The target is an InsH N-terminal domain-containing transposase protein from Archaeoglobales, possibly a single domain of it: MQIPLAVDPNDYRWQLLKEILKIFEMRKTKKIIAKFTSPIKTAINCLKVVITSMFFSTRISHVVDELERRSELREFLGVEEVPKTACIFSFLSRFNLNSFTAMILRILNSVTRRRQRNTRLIVDCILVLTSTGSGNL

The starting design is a helical minibinder of 88 residues: MDEDEKEDKKEIKKYGPFFILLIKLIKAKIKIIKKVGDKEKREKMIKIIKEVMKEIIEKEKKKVDKLPESKDTKEYKKLIKEAEKFLD

Predicted starting complex, target first:
């Protein structure tokens, strides 16, 4: 499987991926990441690469190569510094995924009460792809 | 086993649990959507996100089905079955 040749901001798949990756940029998420590893910036970029590889069902090495080659992809996904593949493998060996997942899900449940505007934007973008424009601005 | 198959096997062994993280993050976004808009808009959005999630799961299933059966592929198939429970 390969990452599509062009980022489509109106594509529901691309917007969903972007919003999933933004979870790792949240202040409370950064605090949780800091409990498991440092430096936090590298860990966030590693998480983004791994999640992107799973999202497109492709190899981590392919995602790294594409991010290094495509500035538009880096900008869209928020990966300014592309971690080397070896760095990603080292991160994965140290990261306590089960504890991290539980803590992130608790944060996401609490945020739904306070961050509805951000959630509405994601939802409106997805609706544009499936409706006759009721969410289109 | 060719080089693509070797890399897929290595990734399934080390990174399979991150696939579950992805599915759980998508499900958490569905939960947020349930609190936004009217019922009809919510149901449309949830349906689309579930279709994206189903596509991701199907691609991972095809990847693992092409690999020789092993302890690692059996464990990954269990993770896929767990992820499929989120589609209902």
């Amino acid at each position: 499987m390969q990452i599509p040749l062009a980022v489509d901001p109106n594509d529901y798949r691309w917007q969903l991926l972007k919003e999933i990756l933004k979870i790792f940029e949240m202040r409370k998420t950064k605090k949780i990441i800091a409990k498991f590893t440092s430096p936090i910036k590298t860990a966030i970029n590693c998480l983004k690469v791994v999640i992107t590889s799973m999202f497109f069902s492709t190899r981590i090495s392919h995602v790294v190569d594409e991010l290094e080659r495509r500035s538009e992809l880096r900008e869209f996904l928020g990966v300014e510094e592309v971690p080397k593949t070896a760095c990603i493998f080292s991160f994965l060996s140290r990261f306590n995924l089960n504890s991290f997942t539980a803590m992130i899900l608790r944060i996401l449940n609490s945020v739904t009460r306070r961050r509805q505007r951000n959630t509405r934007l994601i939802v409106d973008c997805i609706l544009v792809l499936t409706s006759t424009g009721s969410g289109n601005l | 086993m060719d080089e693509d198959e070797k890399e897929d096997k290595k990734e399934i062994k080390k990174y399979g649990p991150f696939f579950i993280l992805l599915i759980k993050l998508i499900k958490a976004k569905i939960k947020i959507i349930k609190k936004v808009g009217d019922k009809e808009k919510r149901e449309k959005m949830i349906k689309i996100i579930k279709e994206v999630m189903k596509e991701i799961i199907e691609k991972e299933k095809k990847k693992v089905d092409k690999l020789p059966e092993s302890k690692d592929t059996k464990e990954y198939k269990k993770l896929i079955k767990e992820a499929e429970k989120f589609l209902d």

The site is a mostly helical surface with a hydrophobic middle, where the binder's second helix lies against target I20, I51, M54, F55, L97 and F100. Its first helix reaches target R59, I60 and F89, and its third meets target Y12, R13 and S57. All structures and binding changes here are computed, not measured. Each mutant is made by editing the best binder design so far.

F18Y adds a hydroxyl to a second-helix ring nestled among target L47, V50, L92, F95 and L97. The edit is predicted to weaken binding and is dropped. The binder shifts, leaving the tyrosine against target M54, L92 and F100. The original nonpolar pocket probably has no good place for a hydroxyl.

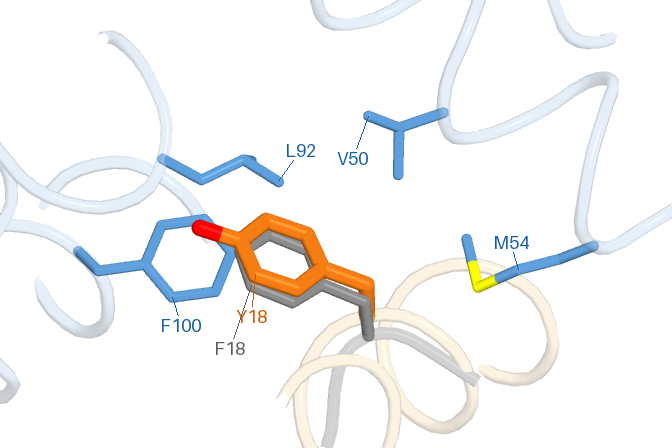
F18Y, with the old side chain gray, the new one orange, and target V50, M54, L92 and F100 blue. Only one of the repeated predictions is pictured each time, with dashes for its possible hydrogen bonds; the text counts only contacts that most of the models share.

In P17R/I48E/K63R/E75K, the old P17 rests on target L97 and I48 on target Y12, while K63 grazes target T58 and E75 has no lasting partner. This mutant is predicted to improve binding greatly, and all four edits are carried forward. Binder E48 stays on target Y12, the new arginines make only glancing contact, and K75 remains unengaged. Binder K59 gains a backbone hydrogen bond to target S57. These modest changes do not explain so large a gain, and no single edit can be credited.

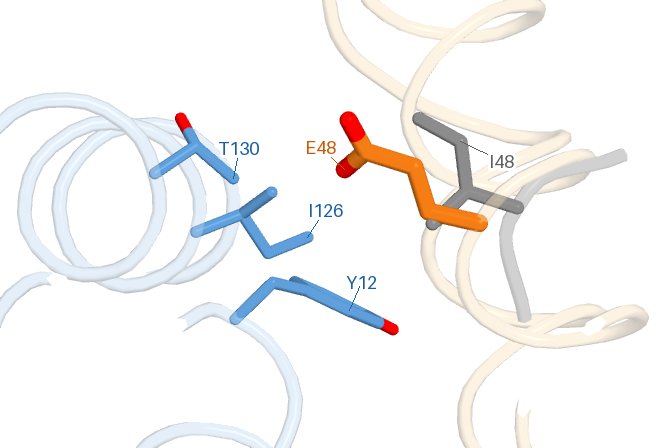
I48E with target Y12, I126 and T130.

K10R replaces a first-helix lysine lying against target F89. It is predicted to strengthen binding and is kept. The arginine only brushes that ring, but hydrogen bonds appear from binder E51 to target Y12 and from binder E60 to target S57, so the benefit may be indirect.

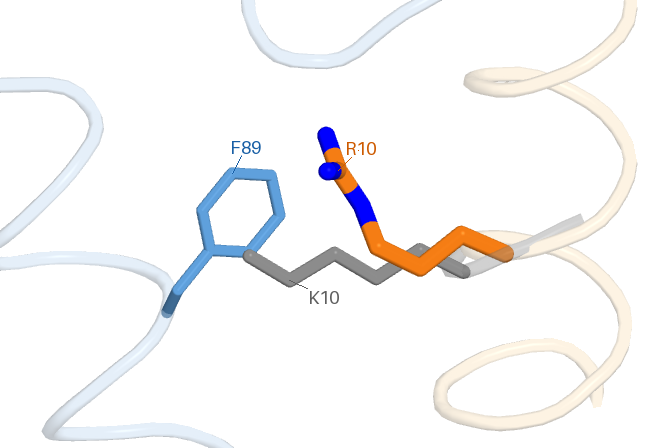
K10R beside target F89.

K24Q removes the charge from a second-helix residue that leans on target L105. The change is predicted to impair binding, so lysine stays. Glutamine still meets the leucine, but hydrogen bonds from binder K31 to target N109 and binder E60 to target S57 disappear, which may account for the cost.

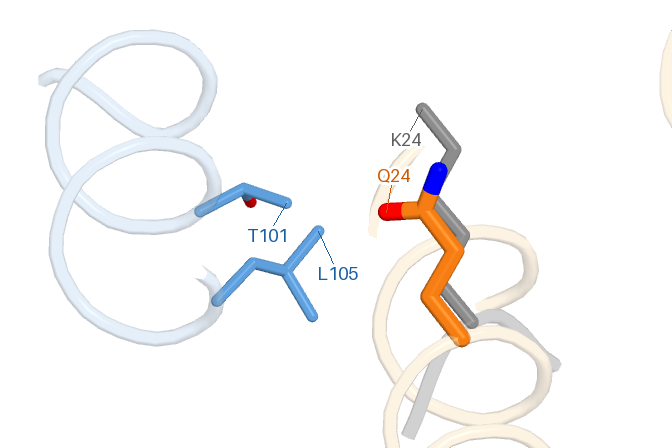
K24Q with target T101 and L105.

E7K/Y15A/E55D/K59T alters both flanking helices. Binder E7 contacts target R59 and S61, Y15 lies on target F89 and L92, E55 forms a salt bridge with target R13, and K59 meets target M1 and S57. The mutant is predicted to weaken binding severely and is discarded. It cannot be placed reliably on the target, so its contacts are unknown. A positive charge beside target R59 and the loss of an aromatic ring are plausible causes, though the edits cannot be separated.

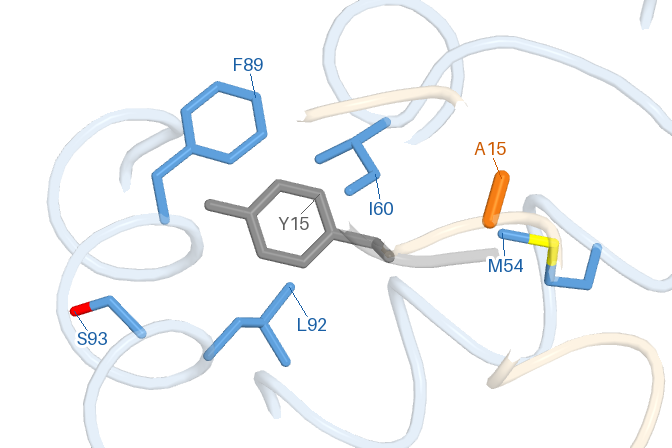
Y15A, overlaid on the earlier pose, with target M54, I60, F89 and L92.

E11D shortens a first-helix acid that touches target R59 and I60 and hydrogen-bonds to the latter's backbone. Predicted binding improves, and the edit joins the best design so far. Aspartate keeps the hydrogen bond. Meanwhile binder Y15 leaves target F89 and L92 for target V50 and a hydrogen bond to target S53, and binder K14 settles on target F89. Making the same bond with a shorter side chain may seat this helix more snugly.

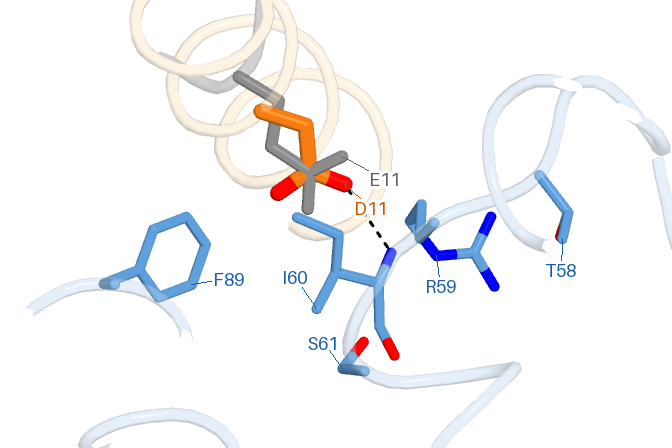
E11D with target R59, I60, S61 and F89.

R63K restores the starting lysine in the third helix, where arginine now lies along target S57 and T58 and hydrogen-bonds to the T58 backbone. The reversal is predicted to weaken binding, and arginine is retained. Lysine touches target M1 instead, and binder Y15 swings back toward target F89 and L92. Arginine's longer reach and broad hydrogen-bonding tip probably suit this target loop. Here one edit from the earlier group of four is isolated, although in a changed background.

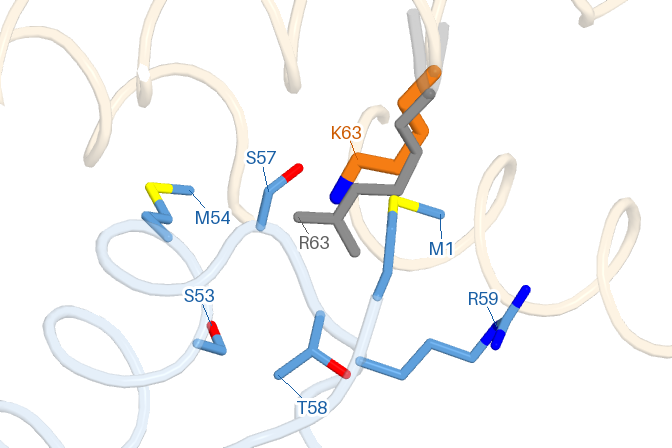
R63K with target M1, S57, T58 and R59.

E60N changes a third-helix glutamate that hydrogen-bonds to target S57. Predicted binding is essentially unchanged, and the edit is not adopted. Asparagine bonds to the backbone of target M54, apparently trading one polar contact for another of similar worth.

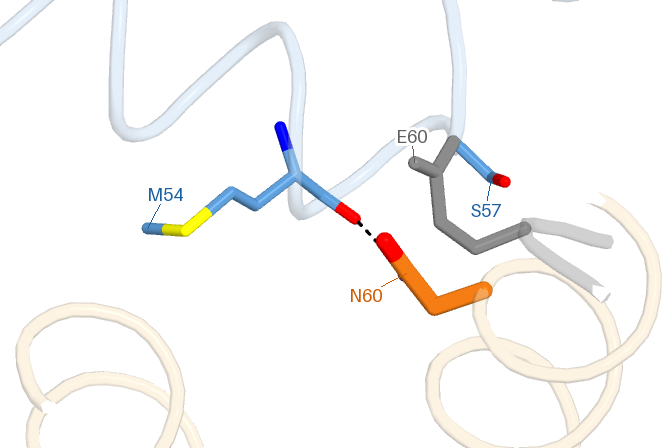
E60N with target M54 and S57.

Before the edits Y15K/L21F/A28V/K35R, binder Y15 sits against target V50, M54 and I60 and hydrogen-bonds to target S53 and T58. Binder L21, A28 and K35 meet target F100, L108 and T112, respectively. The combination is predicted to impair binding and is set aside. Binder K15 keeps the hydrogen bonds but loses target V50, F21 spreads over a wider hydrophobic patch, V28 only skims the surface, and R35 still bonds to target T112. Poorer packing at positions 15 and 28 may outweigh anything the new ring adds, but the blame cannot be divided.

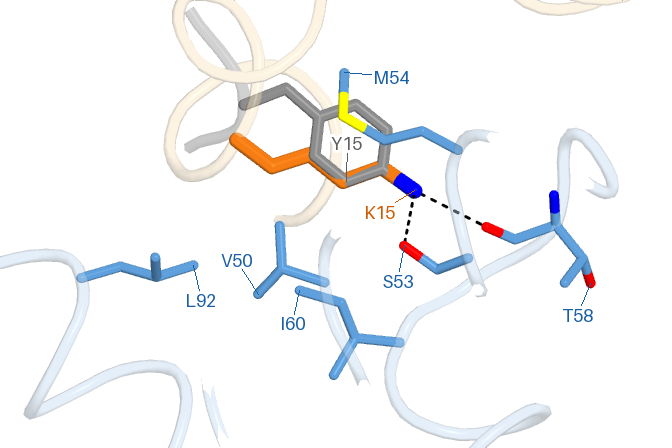
Y15K with target V50, S53, M54, T58 and I60.

D11E/L22V/K29I/E48L spans three helices. Binder D11 bonds to the backbone of target I60, L22 fits against target I51, M54 and F55, K29 forms a salt bridge with target E19, and E48 rests on target Y12. Together the edits are predicted to weaken binding, and none is kept. In a shifted pose, binder E11 and L48 retain their partners, V22 no longer reaches target F55, and I29 exchanges the salt bridge for target L16 and I20. Binder Y15 also leaves target V50 and S53, as might be expected from undoing E11D. Any of these losses could contribute.

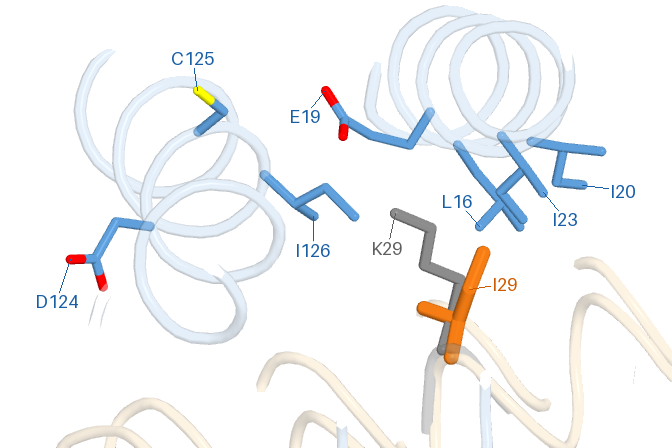
K29I with target L16, E19, I20 and I23.

R10I puts a branched hydrophobic residue where arginine now lies against target F89. This single edit is predicted to impair binding sharply and is rejected. Isoleucine contacts target F89 and L92, but the binder moves and its D11 loses hold of target I60, hydrogen bond included. Unlike the long, flexible lysine and arginine, isoleucine may pack here only by pulling the helix out of place.

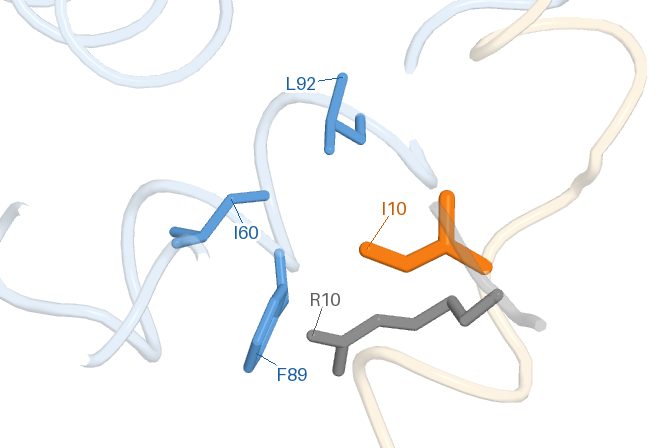
R10I with target I60, F89 and L92.

D4E lengthens a first-helix acid that forms a salt bridge with target R59. It makes little difference to predicted binding, so aspartate stays. Glutamate keeps the bridge and adds some packing, suggesting that either length can deliver the charge.

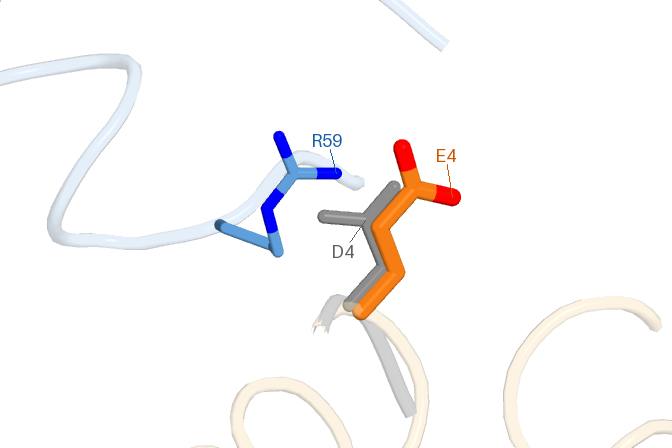
D4E beside target R59.

D11Y/F18V/L21P/L25N replaces the acid bonded to target I60 and three second-helix residues: F18 in the pocket around target V50, L92 and F95, L21 on target F100, and L25 on target I20, I23 and F24. Binding is predicted to weaken greatly, and the mutant is dropped. The binder docks differently, with Y11 on target M54, V18 and P21 near target T101, and N25 scarcely in contact. Lost hydrophobic bulk, a missing hydrogen bond and a proline within a helix could each play a part.

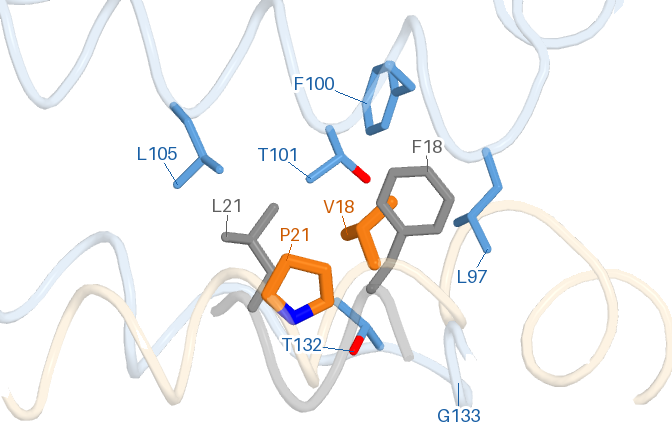
F18V and L21P with target L97, F100, T101 and L105.

L25I moves the branch point of the leucine facing target I20, I23 and F24. Predicted binding holds about level, and leucine remains. Isoleucine keeps target I20 and I23 and swaps F24 for L108, so this patch seems to accept either hydrophobic shape.

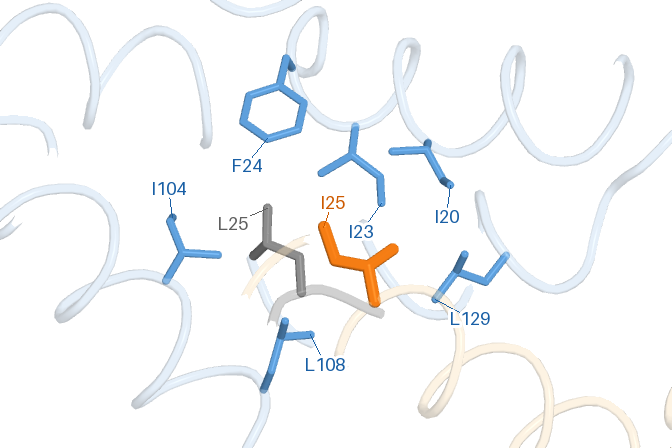
L25I with target I20, I23, F24 and L108.

V36Q edits a binder loop residue with no consistent target contact. No appreciable change in binding is predicted, and the edit is left out. Glutamine finds no stable partner either, as expected of a position outside the interface.

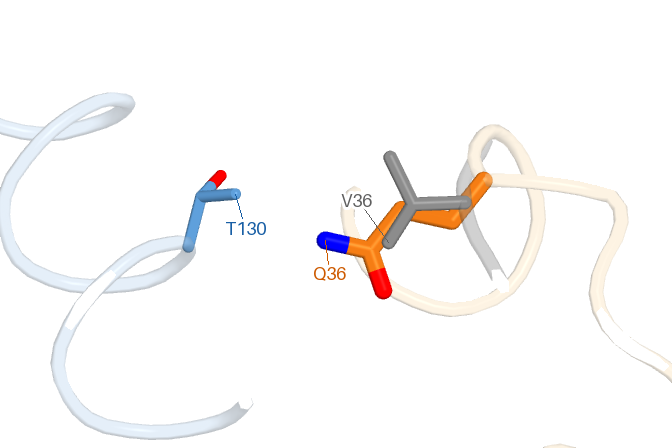
V36Q with target T130.

K14V replaces a first-helix lysine that rests on target F89 and hydrogen-bonds to target S93. The mutant is predicted to bind about as well and is not carried forward. Valine contacts target F89 and L92, and this nonpolar packing may offset the lost bond.

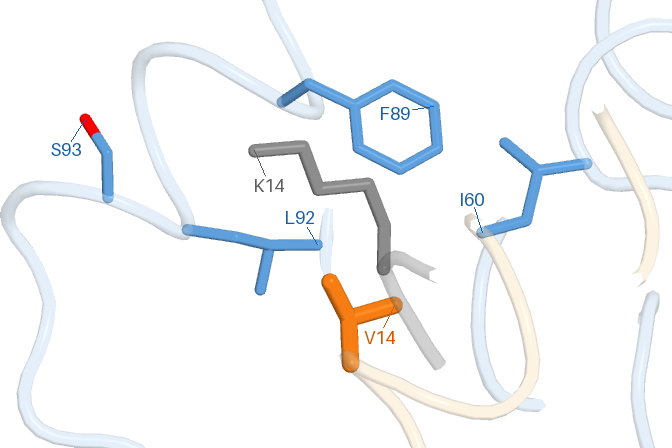
K14V with target I60, F89, L92 and S93.

K35D reverses the charge at the end of the second helix, where lysine touches target T112 and bonds to its backbone. Predicted binding is much the same, and lysine is left in place. Aspartate makes no lasting contact, which suggests that this peripheral bond contributes little.

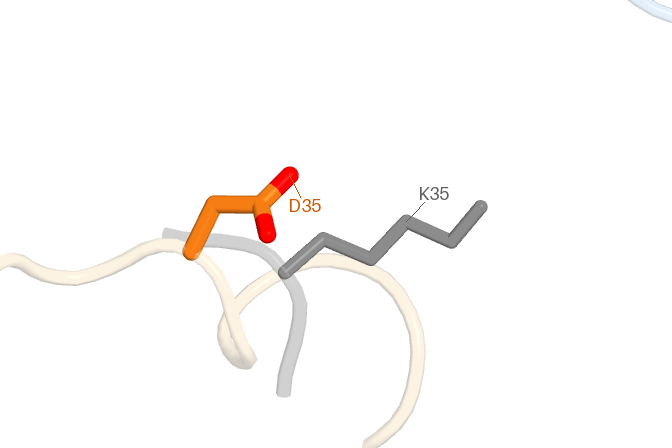
K35D, with no target residue near enough to draw.

The best design overall carries K10R/E11D/P17R/I48E/K63R/E75K. Its interface is confidently modelled, and it is predicted to bind far more strongly than the starting design.

Its sequence is: MDEDEKEDKRDIKKYGRFFILLIKLIKAKIKIIKKVGDKEKREKMIKEIKEVMKEIIEKEKKRVDKLPESKDTKKYKKLIKEAEKFLD

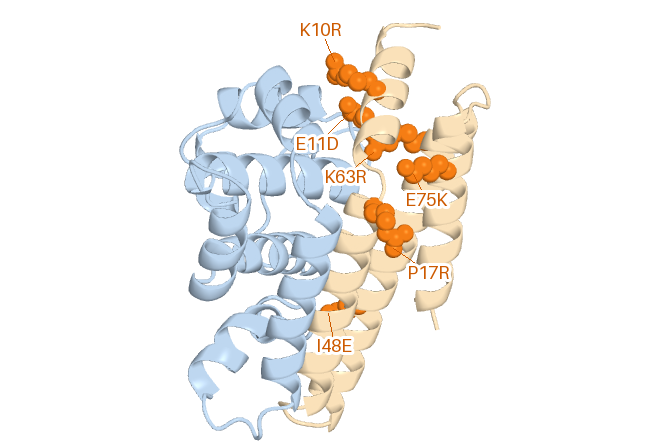
The whole complex, with the target pale blue, the binder pale orange, and side chains that differ from the start as orange spheres.

For this target, the predictions favor a hydrophobic second helix held between polar contacts. The binder's core consists of phenylalanine at 18, leucines at 21 and 22, and leucine or isoleucine at 25. Around the target loop from S57 to R59 and the adjoining I60, the favored binder residues are aspartate at 11 and arginine at 63, both bonding to backbone, with either acid at 4. Arginine is preferred at 10 and lysine at 24. Binder E7, Y15, K29, E55 and K59 also look worth keeping, although, like L21 and L22, they are edited only in groups. Positions 14, 35, 36 and 60 tolerate the replacements tried.

The predictions disfavor a hydroxyl on the ring at 18, isoleucine at 10, and combinations that strip the hydrophobic core or disturb the charged flanks. Extra nonpolar contact is not expected to pay when it costs the hydrogen bonds that appear to position the binder.